# A minibinder against a barstar-domain protein

The target is a Planctomycetota protein containing a barstar (barnase inhibitor) domain. Its site is a helical surface where exposed aromatic side chains lie between acidic residues and a largely basic rim.

Target sequence: MLIRIDARRLTDAAGLHATLSEVLGFPAGYGKNLDALVDCLTHLDDPKAGMTKVHVLPGQVALLVIDHLTGKSAKEAAQVTALLDAVAFVNWRRLEKGQPPVLAVAYDHG

Starting binder, 75 residues: SREEERAEIEAVVKRVLRDYKSRVKIERGISGLALVDVPLSREAPKALGDEAKRELRKLPFVLAAAIDLADLDAQ

Modelled complex:
């Protein structure tokens, strides 16, 4: 499963959370903070959790492709770094519990 | 220091989660900030876990926190 993230929207925390909420279908009342993002992403393989509209099958990985990444903005770098750290945290917590990872990140240098 | 940061994290966890059994696991992000996982007794009220996450987020060196309910009382 391939999901595209537009780096032109990753200029601040609000842009990060709006982008991820739109592409993954986070629920109404999504908290718009990294704890909430981690929580939603942790359950990508669990439709019953009701935390996303996009799901992976057990053992599958959602590939987040960051498009239009410039590498020229500190604001962009801060949000991309926060996303990478959140993804790593999700996978680390799952692996520690004997669960398969659910995320990978790639970029398409534009 | 990393040791001082861990001590502050542990102090928050101890204060908020009271006598409920818990652990503190810390990883570091590319940012250098802490990613804090807290295994917590299933006997703990959900509201305490939520409070612990809120209090941990107040620490300037913590990027994110998560609670993992675990069977820590079977020891």
């Amino acid at each position: 499963m391939l999901i595209r993230i537009d780096a032109r929207r990753l200029t601040d925390a609000a842009g990060l959370h709006a982008t991820l909420s739109e592409v993954l279908g986070f629920p109404a009342g999504y908290g718009k903070n990294l704890d909430a993002l981690v929580d939603c992403l942790t359950h990508l393989d669990d439709p019953k959790a009701g935390m996303t509209k996009v799901h992976v099958l057990p053992g599958q990985v959602a590939l987040l492709v960051i498009d239009h990444l410039t590498g020229k903005s500190a604001k962009e770098a801060a949000q991309v770094t926060a996303l990478l750290d959140a993804v790593a945290f999700v996978n680390w917590r799952r692996l520690e519990k004997g669960q398969p990872p659910v995320l990978a990140v790639a970029y398409d240098h534009g | 220091s990393r040791e001082e940061e861990r001590a502050e994290i542990e102090a928050v966890v101890k204060r908020v989660l009271r006598d409920y059994k818990s652990r503190v696991k810390i990883e570091r992000g590319i940012s250098g900030l802490a990613l804090v996982d807290v295994p917590l007794s299933r006997e703990a009220p959900k509201a305490l876990g939520d409070e612990a996450k809120r209090e941990l987020r107040k620490l300037p060196f913590v990027l994110a926190a998560a609670i993992d309910l675990a069977d820590l009382d079977a020891q």

No binder here was made or tested, so the structures and binding effects are all predictions. Each variant was built on the best design so far, and its mutations were dropped unless described as kept. Residues belong to the binder unless assigned to the target.

## The strands and the loop at target Asp85

The first variant, with valine in place of Leu35, methionine in place of Ile67 and glycine in place of Asp68, was predicted to rank far below the start. Leu35 had rested against target Asp85 and Phe89, Ile67 had grazed target Arg93, and Asp68 had formed salt bridges with target Arg93 and Lys97. No reliable pose emerged, but glycine cannot make those bridges and may also loosen a strand.

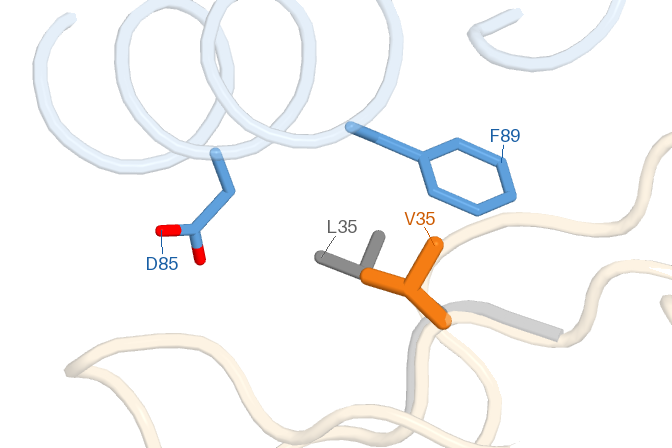
Valine in place of Leu35, overlaid on the earlier pose, with the old side chain gray, the new one orange, and target Asp85 and Phe89 blue. The close-ups each come from a single predicted structure, whose polar contacts are dashed; the text counts only contacts that most of the models share.

Swapping in alanine for Glu27 and glutamine for Asp68 was expected to leave a much weaker binder. Alanine still touched target Trp92, but glutamine merely leaned on target Lys97, and both of Asp68's salt bridges disappeared. That lost charge pairing seemed the likelier cause.

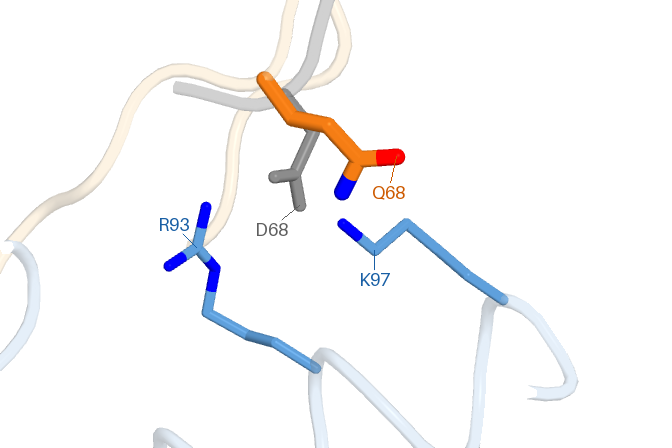
Glutamine in place of Asp68, beside target Arg93 and Lys97.

When leucine in place of Ile26 and aspartate in place of Ser31 were modeled, the complex was strongly destabilized. Position 26 lost only a glancing contact with target Trp92. Ser31, however, had hydrogen-bonded to target Asp85 through backbone and side chain, and aspartate replaced those bonds with a presumably repulsive meeting of negative charges.

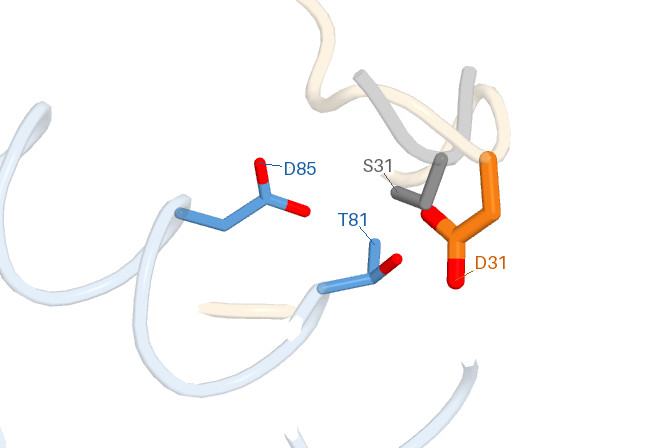
Aspartate in place of Ser31, near target Thr81 and Asp85.

Versus the start, phenylalanine in place of Lys25 with histidine in place of Glu27 was predicted to bind about equally well. Phenylalanine stayed on target Trp92 but gave up the salt bridge to target Glu96, while histidine reached target Phe89 as well as Trp92. Gains and losses may have canceled, and the starting design stood.

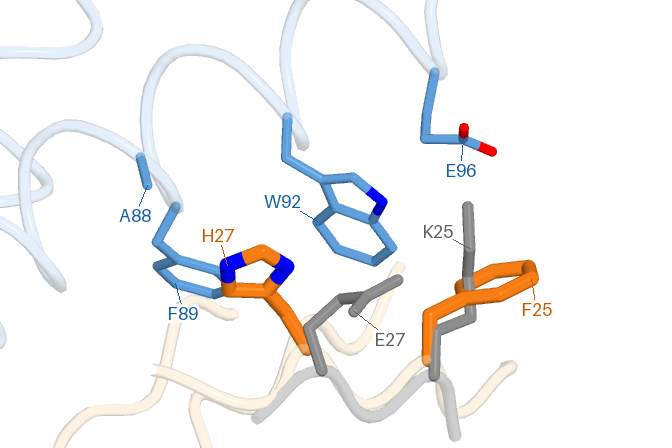
Histidine in place of Glu27 and phenylalanine in place of Lys25, with target Phe89, Trp92 and Glu96.

## Around target Leu34 and Asp35

On the next prediction, tryptophan in place of Leu35 and glutamine in place of Arg57 would make binding far weaker. The binder could not be placed with confidence. Tryptophan may have been too bulky for leucine's space against target Asp85 and Phe89, while glutamine lacked the charge for Arg57's salt bridge to target Asp35.

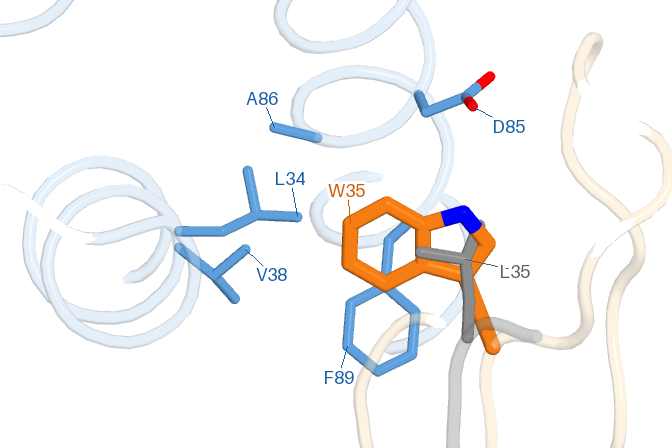
Tryptophan in place of Leu35, with target Leu34, Asp85 and Phe89.

Glutamate in place of Lys46, asparagine in place of Asp50 and tyrosine in place of Leu63 meant, in short, better predicted binding. Positions 46 and 50, on the second helix, made no lasting target contact before or after. Tyrosine retained leucine's contacts with target Leu34 and Asp85, added target Ala82, Ala86 and Phe89, and hydrogen-bonded to the backbone of both alanines. That broader fit may have helped, though the helix mutations could also have contributed. All three were kept.

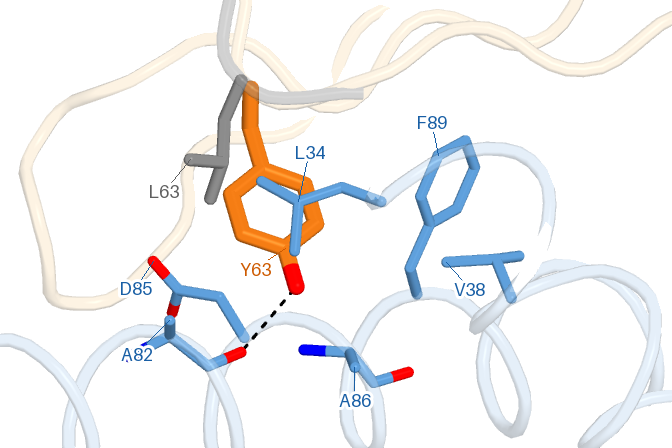
Tyrosine in place of Leu63, among target Leu34, Ala82, Asp85, Ala86 and Phe89.

## The aromatic patch and target Arg93

Prediction placed aspartate in place of Glu27, glutamate in place of Lys53 and glutamine in place of Ala66 far below the best design so far. Glu27 had touched target Trp92, Lys53 had paired with target Asp39, and Ala66 had sat against target Phe89 and Arg93. Charge repulsion at 53 and crowding at 66 were plausible, but there was no dependable pose to check.

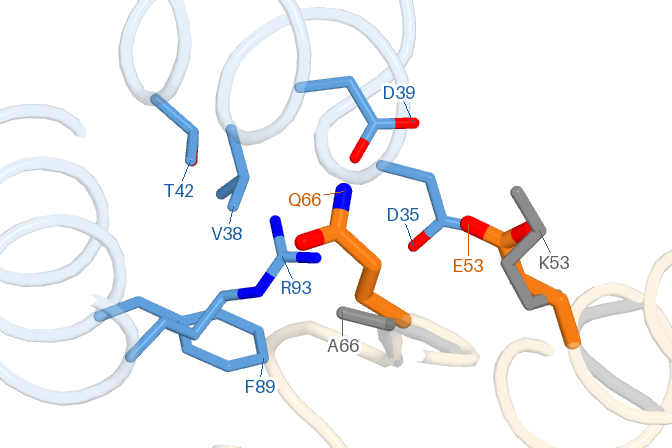
Glutamine in place of Ala66 and glutamate in place of Lys53, overlaid on the earlier pose, with target Asp39, Phe89 and Arg93.

Putting proline in place of Arg18 and phenylalanine in place of Glu27 was expected to give a stronger binder. Loop position 18 had no steady contact either way. Where glutamate had met only target Trp92, phenylalanine lay against target Ala88, Phe89 and Trp92. A ring probably suited this nonpolar patch better than a carboxylate, though proline may also have stiffened its loop. Both were kept.

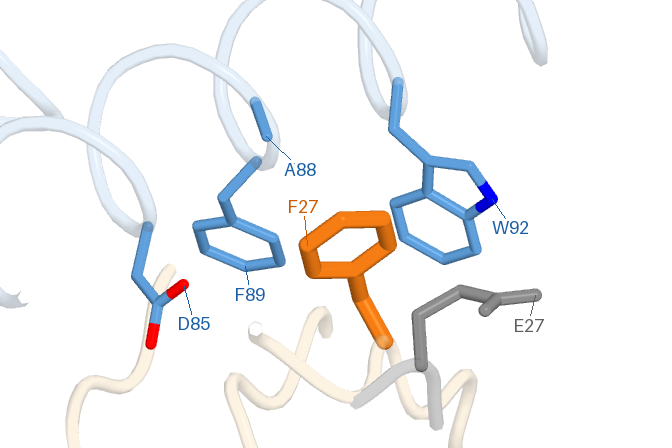
Phenylalanine in place of Glu27, with target Ala88, Phe89 and Trp92.

Modeling glutamine in place of Ser31 and asparagine in place of Asp37 greatly destabilized the complex. Glutamine touched target Thr81 instead of hydrogen-bonding to target Asp85. Asparagine lay against target Phe89 and Trp92 but lost the salt bridge to target Arg93. The new packing apparently could not replace two polar anchors.

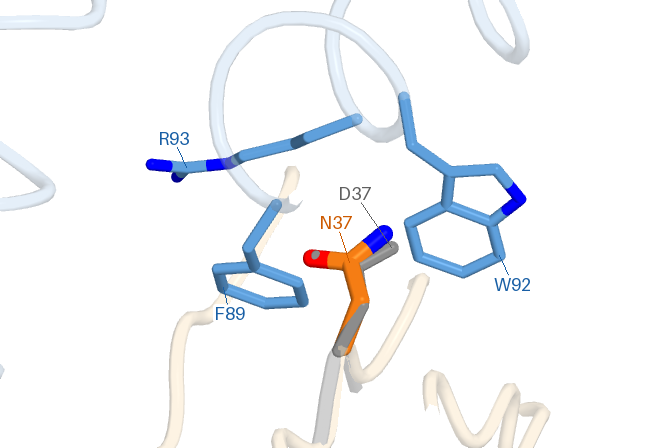
Asparagine in place of Asp37, with target Phe89, Trp92 and Arg93.

Against the best design so far, glutamate in place of both Lys25 and Asp37, with serine in place of Ala64, was predicted to bind much worse. Position 25 lost target Trp92 and Glu96, perhaps repelled by the latter. Glu37 preserved the bridge to target Arg93, and serine traded contact with target Leu34 for a hydrogen bond to target Asp35. The whole binder shifted, making blame hard to assign.

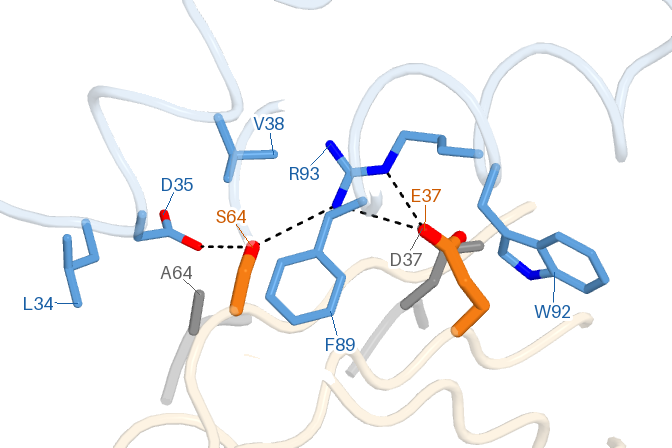
Glutamate in place of Asp37 and serine in place of Ala64, with target Leu34, Asp35 and Arg93.

## The third strand and the loop before it

Isoleucine in place of both Lys53 and Ala66, with methionine in place of Ala64, would make binding far weaker, the calculation suggested. Lys53 had only brushed target Asp35 in the current model, whereas Ala64 had fitted against target Leu34, and Ala66 against target Phe89 and Arg93. No trustworthy pose resulted, possibly because larger side chains held the strand away.

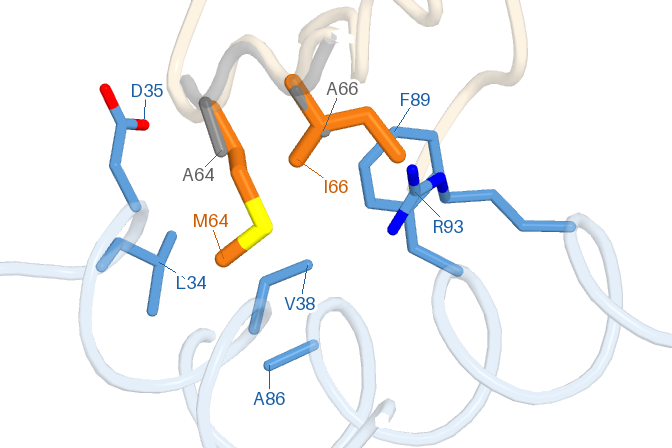
Isoleucine in place of Ala66 and methionine in place of Ala64, overlaid on the earlier pose, with target Leu34, Phe89 and Arg93.

For glycine in place of Arg57 and leucine in place of Tyr63, the prediction was better binding. Glycine gave up the salt bridge to target Asp35, and the restored leucine held target Leu34 and Asp85 without reaching target Ala82. These losses did not explain the gain. Both mutations were kept.

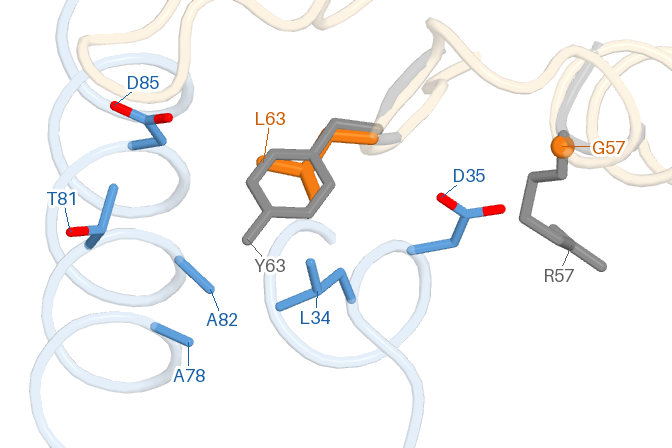
Leucine in place of Tyr63 and glycine in place of Arg57, with target Leu34, Asp35, Ala82 and Asp85.

Methionine in place of Leu63 with proline in place of Ala66 was computed to fall far below the best design so far. Methionine added target Ala82, while proline exchanged target Arg93 for target Val38. Ile67 lost its backbone hydrogen bond to target Arg93, and Lys53 its bridge to target Asp39. Proline, with its constrained backbone, may have distorted the strand.

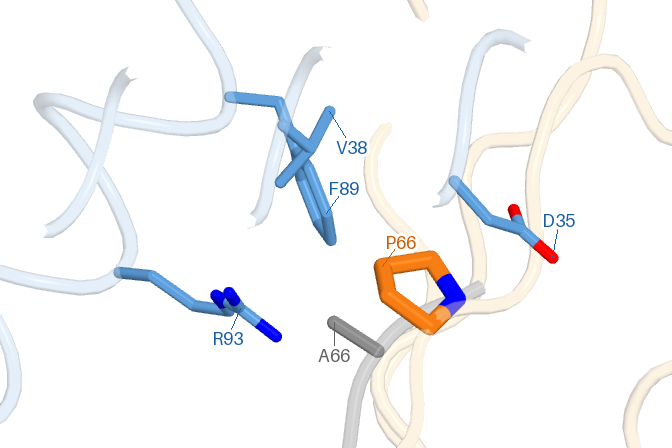
Proline in place of Ala66, with target Val38, Phe89 and Arg93.

Introducing leucine in place of Ile26 and isoleucine in place of Leu63 was expected to leave a far weaker binder. Ile26 had skimmed target Trp92, and Leu63 had nestled against target Leu34 and Asp85. Side-chain branching may matter at either position, but without a credible pose the cause stayed unclear.

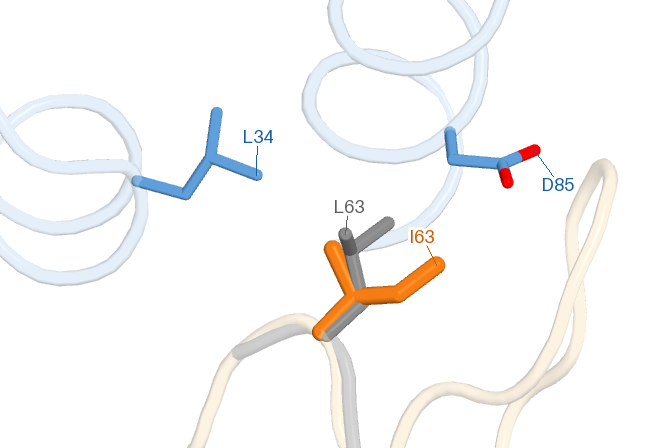
Isoleucine in place of Leu63, overlaid on the earlier pose, with target Leu34 and Asp85.

## From target Asp85 to the basic rim

With arginine in place of Ile30, histidine in place of Ser31 and phenylalanine in place of Ala65, the modeled complex was severely destabilized. All three original residues had made backbone hydrogen bonds, Ile30 and Ser31 to target Asp85 and Ala65 to target Asp35. Such bonds need a close approach that bulkier residues may have blocked, although the new pose was too uncertain to tell.

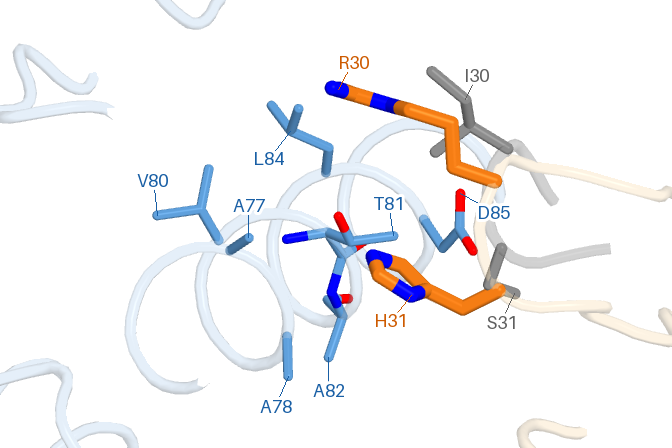
Histidine in place of Ser31 and arginine in place of Ile30, overlaid on the earlier pose, with target Thr81, Leu84 and Asp85.

Compared with the best design so far, tyrosine in place of Leu35 with serine in place of Asp68 was predicted to bind far worse. Tyrosine still met target Asp85 and Phe89, but Ser31 lost its hydrogen bonds to that aspartate, perhaps displaced by the larger ring. Ser68 hydrogen-bonded to target Arg93 and Lys97, probably a poor exchange for the salt bridge to the lysine.

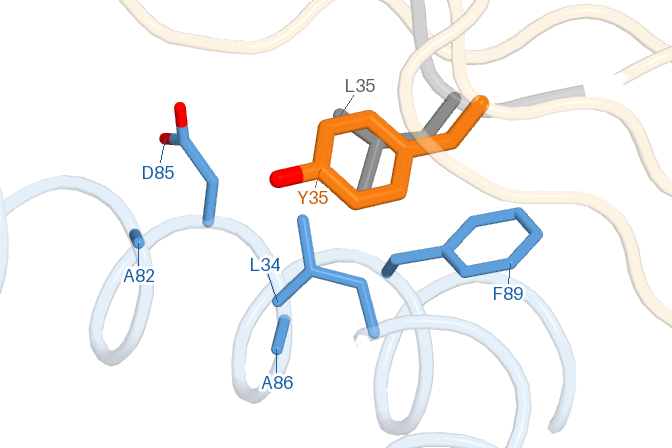
Tyrosine in place of Leu35, with target Leu34, Asp85 and Phe89.

## The whole interface

The overall best design carried Pro18, Phe27, Glu46, Asn50 and Gly57. It was predicted to bind far better than the start, with a confidently modeled interface.

Final binder: SREEERAEIEAVVKRVLPDYKSRVKIFRGISGLALVDVPLSREAPEALGNEAKRELGKLPFVLAAAIDLADLDAQ

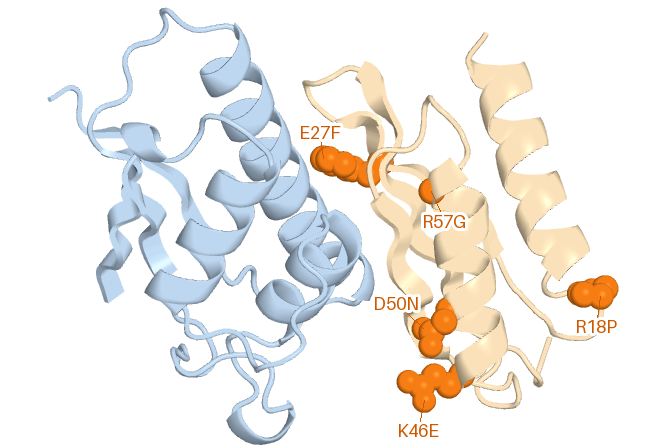
The final complex, with the target pale blue, the binder pale orange and side chains that differ from the start as orange spheres.

The predictions favored nonpolar cover for the middle of the site: phenylalanine at binder position 27 against target Ala88, Phe89 and Trp92, Leu35 against target Phe89, and Leu63 against target Leu34, where tyrosine was also accommodated. They favored small residues at 64 to 66, and backbone hydrogen bonds from Ile30 and Ser31 to target Asp85, Ala65 to target Asp35, and Ile67 to target Arg93, with Ser31's hydroxyl adding to its hold.

Around these, they favored complementary charges: Lys25 for target Glu96, Asp37 for target Arg93, Lys53 for target Asp39 and Asp68 for target Lys97. Arg57's salt bridge was dispensable. They disfavored variants that replaced Ser31, resized Leu35, neutralized Asp37 or Asp68, reversed the charge of Lys25 or Lys53, or put bulk or proline into the alanine stretch. Because mutations always came in groups, each single-position preference remains an inference.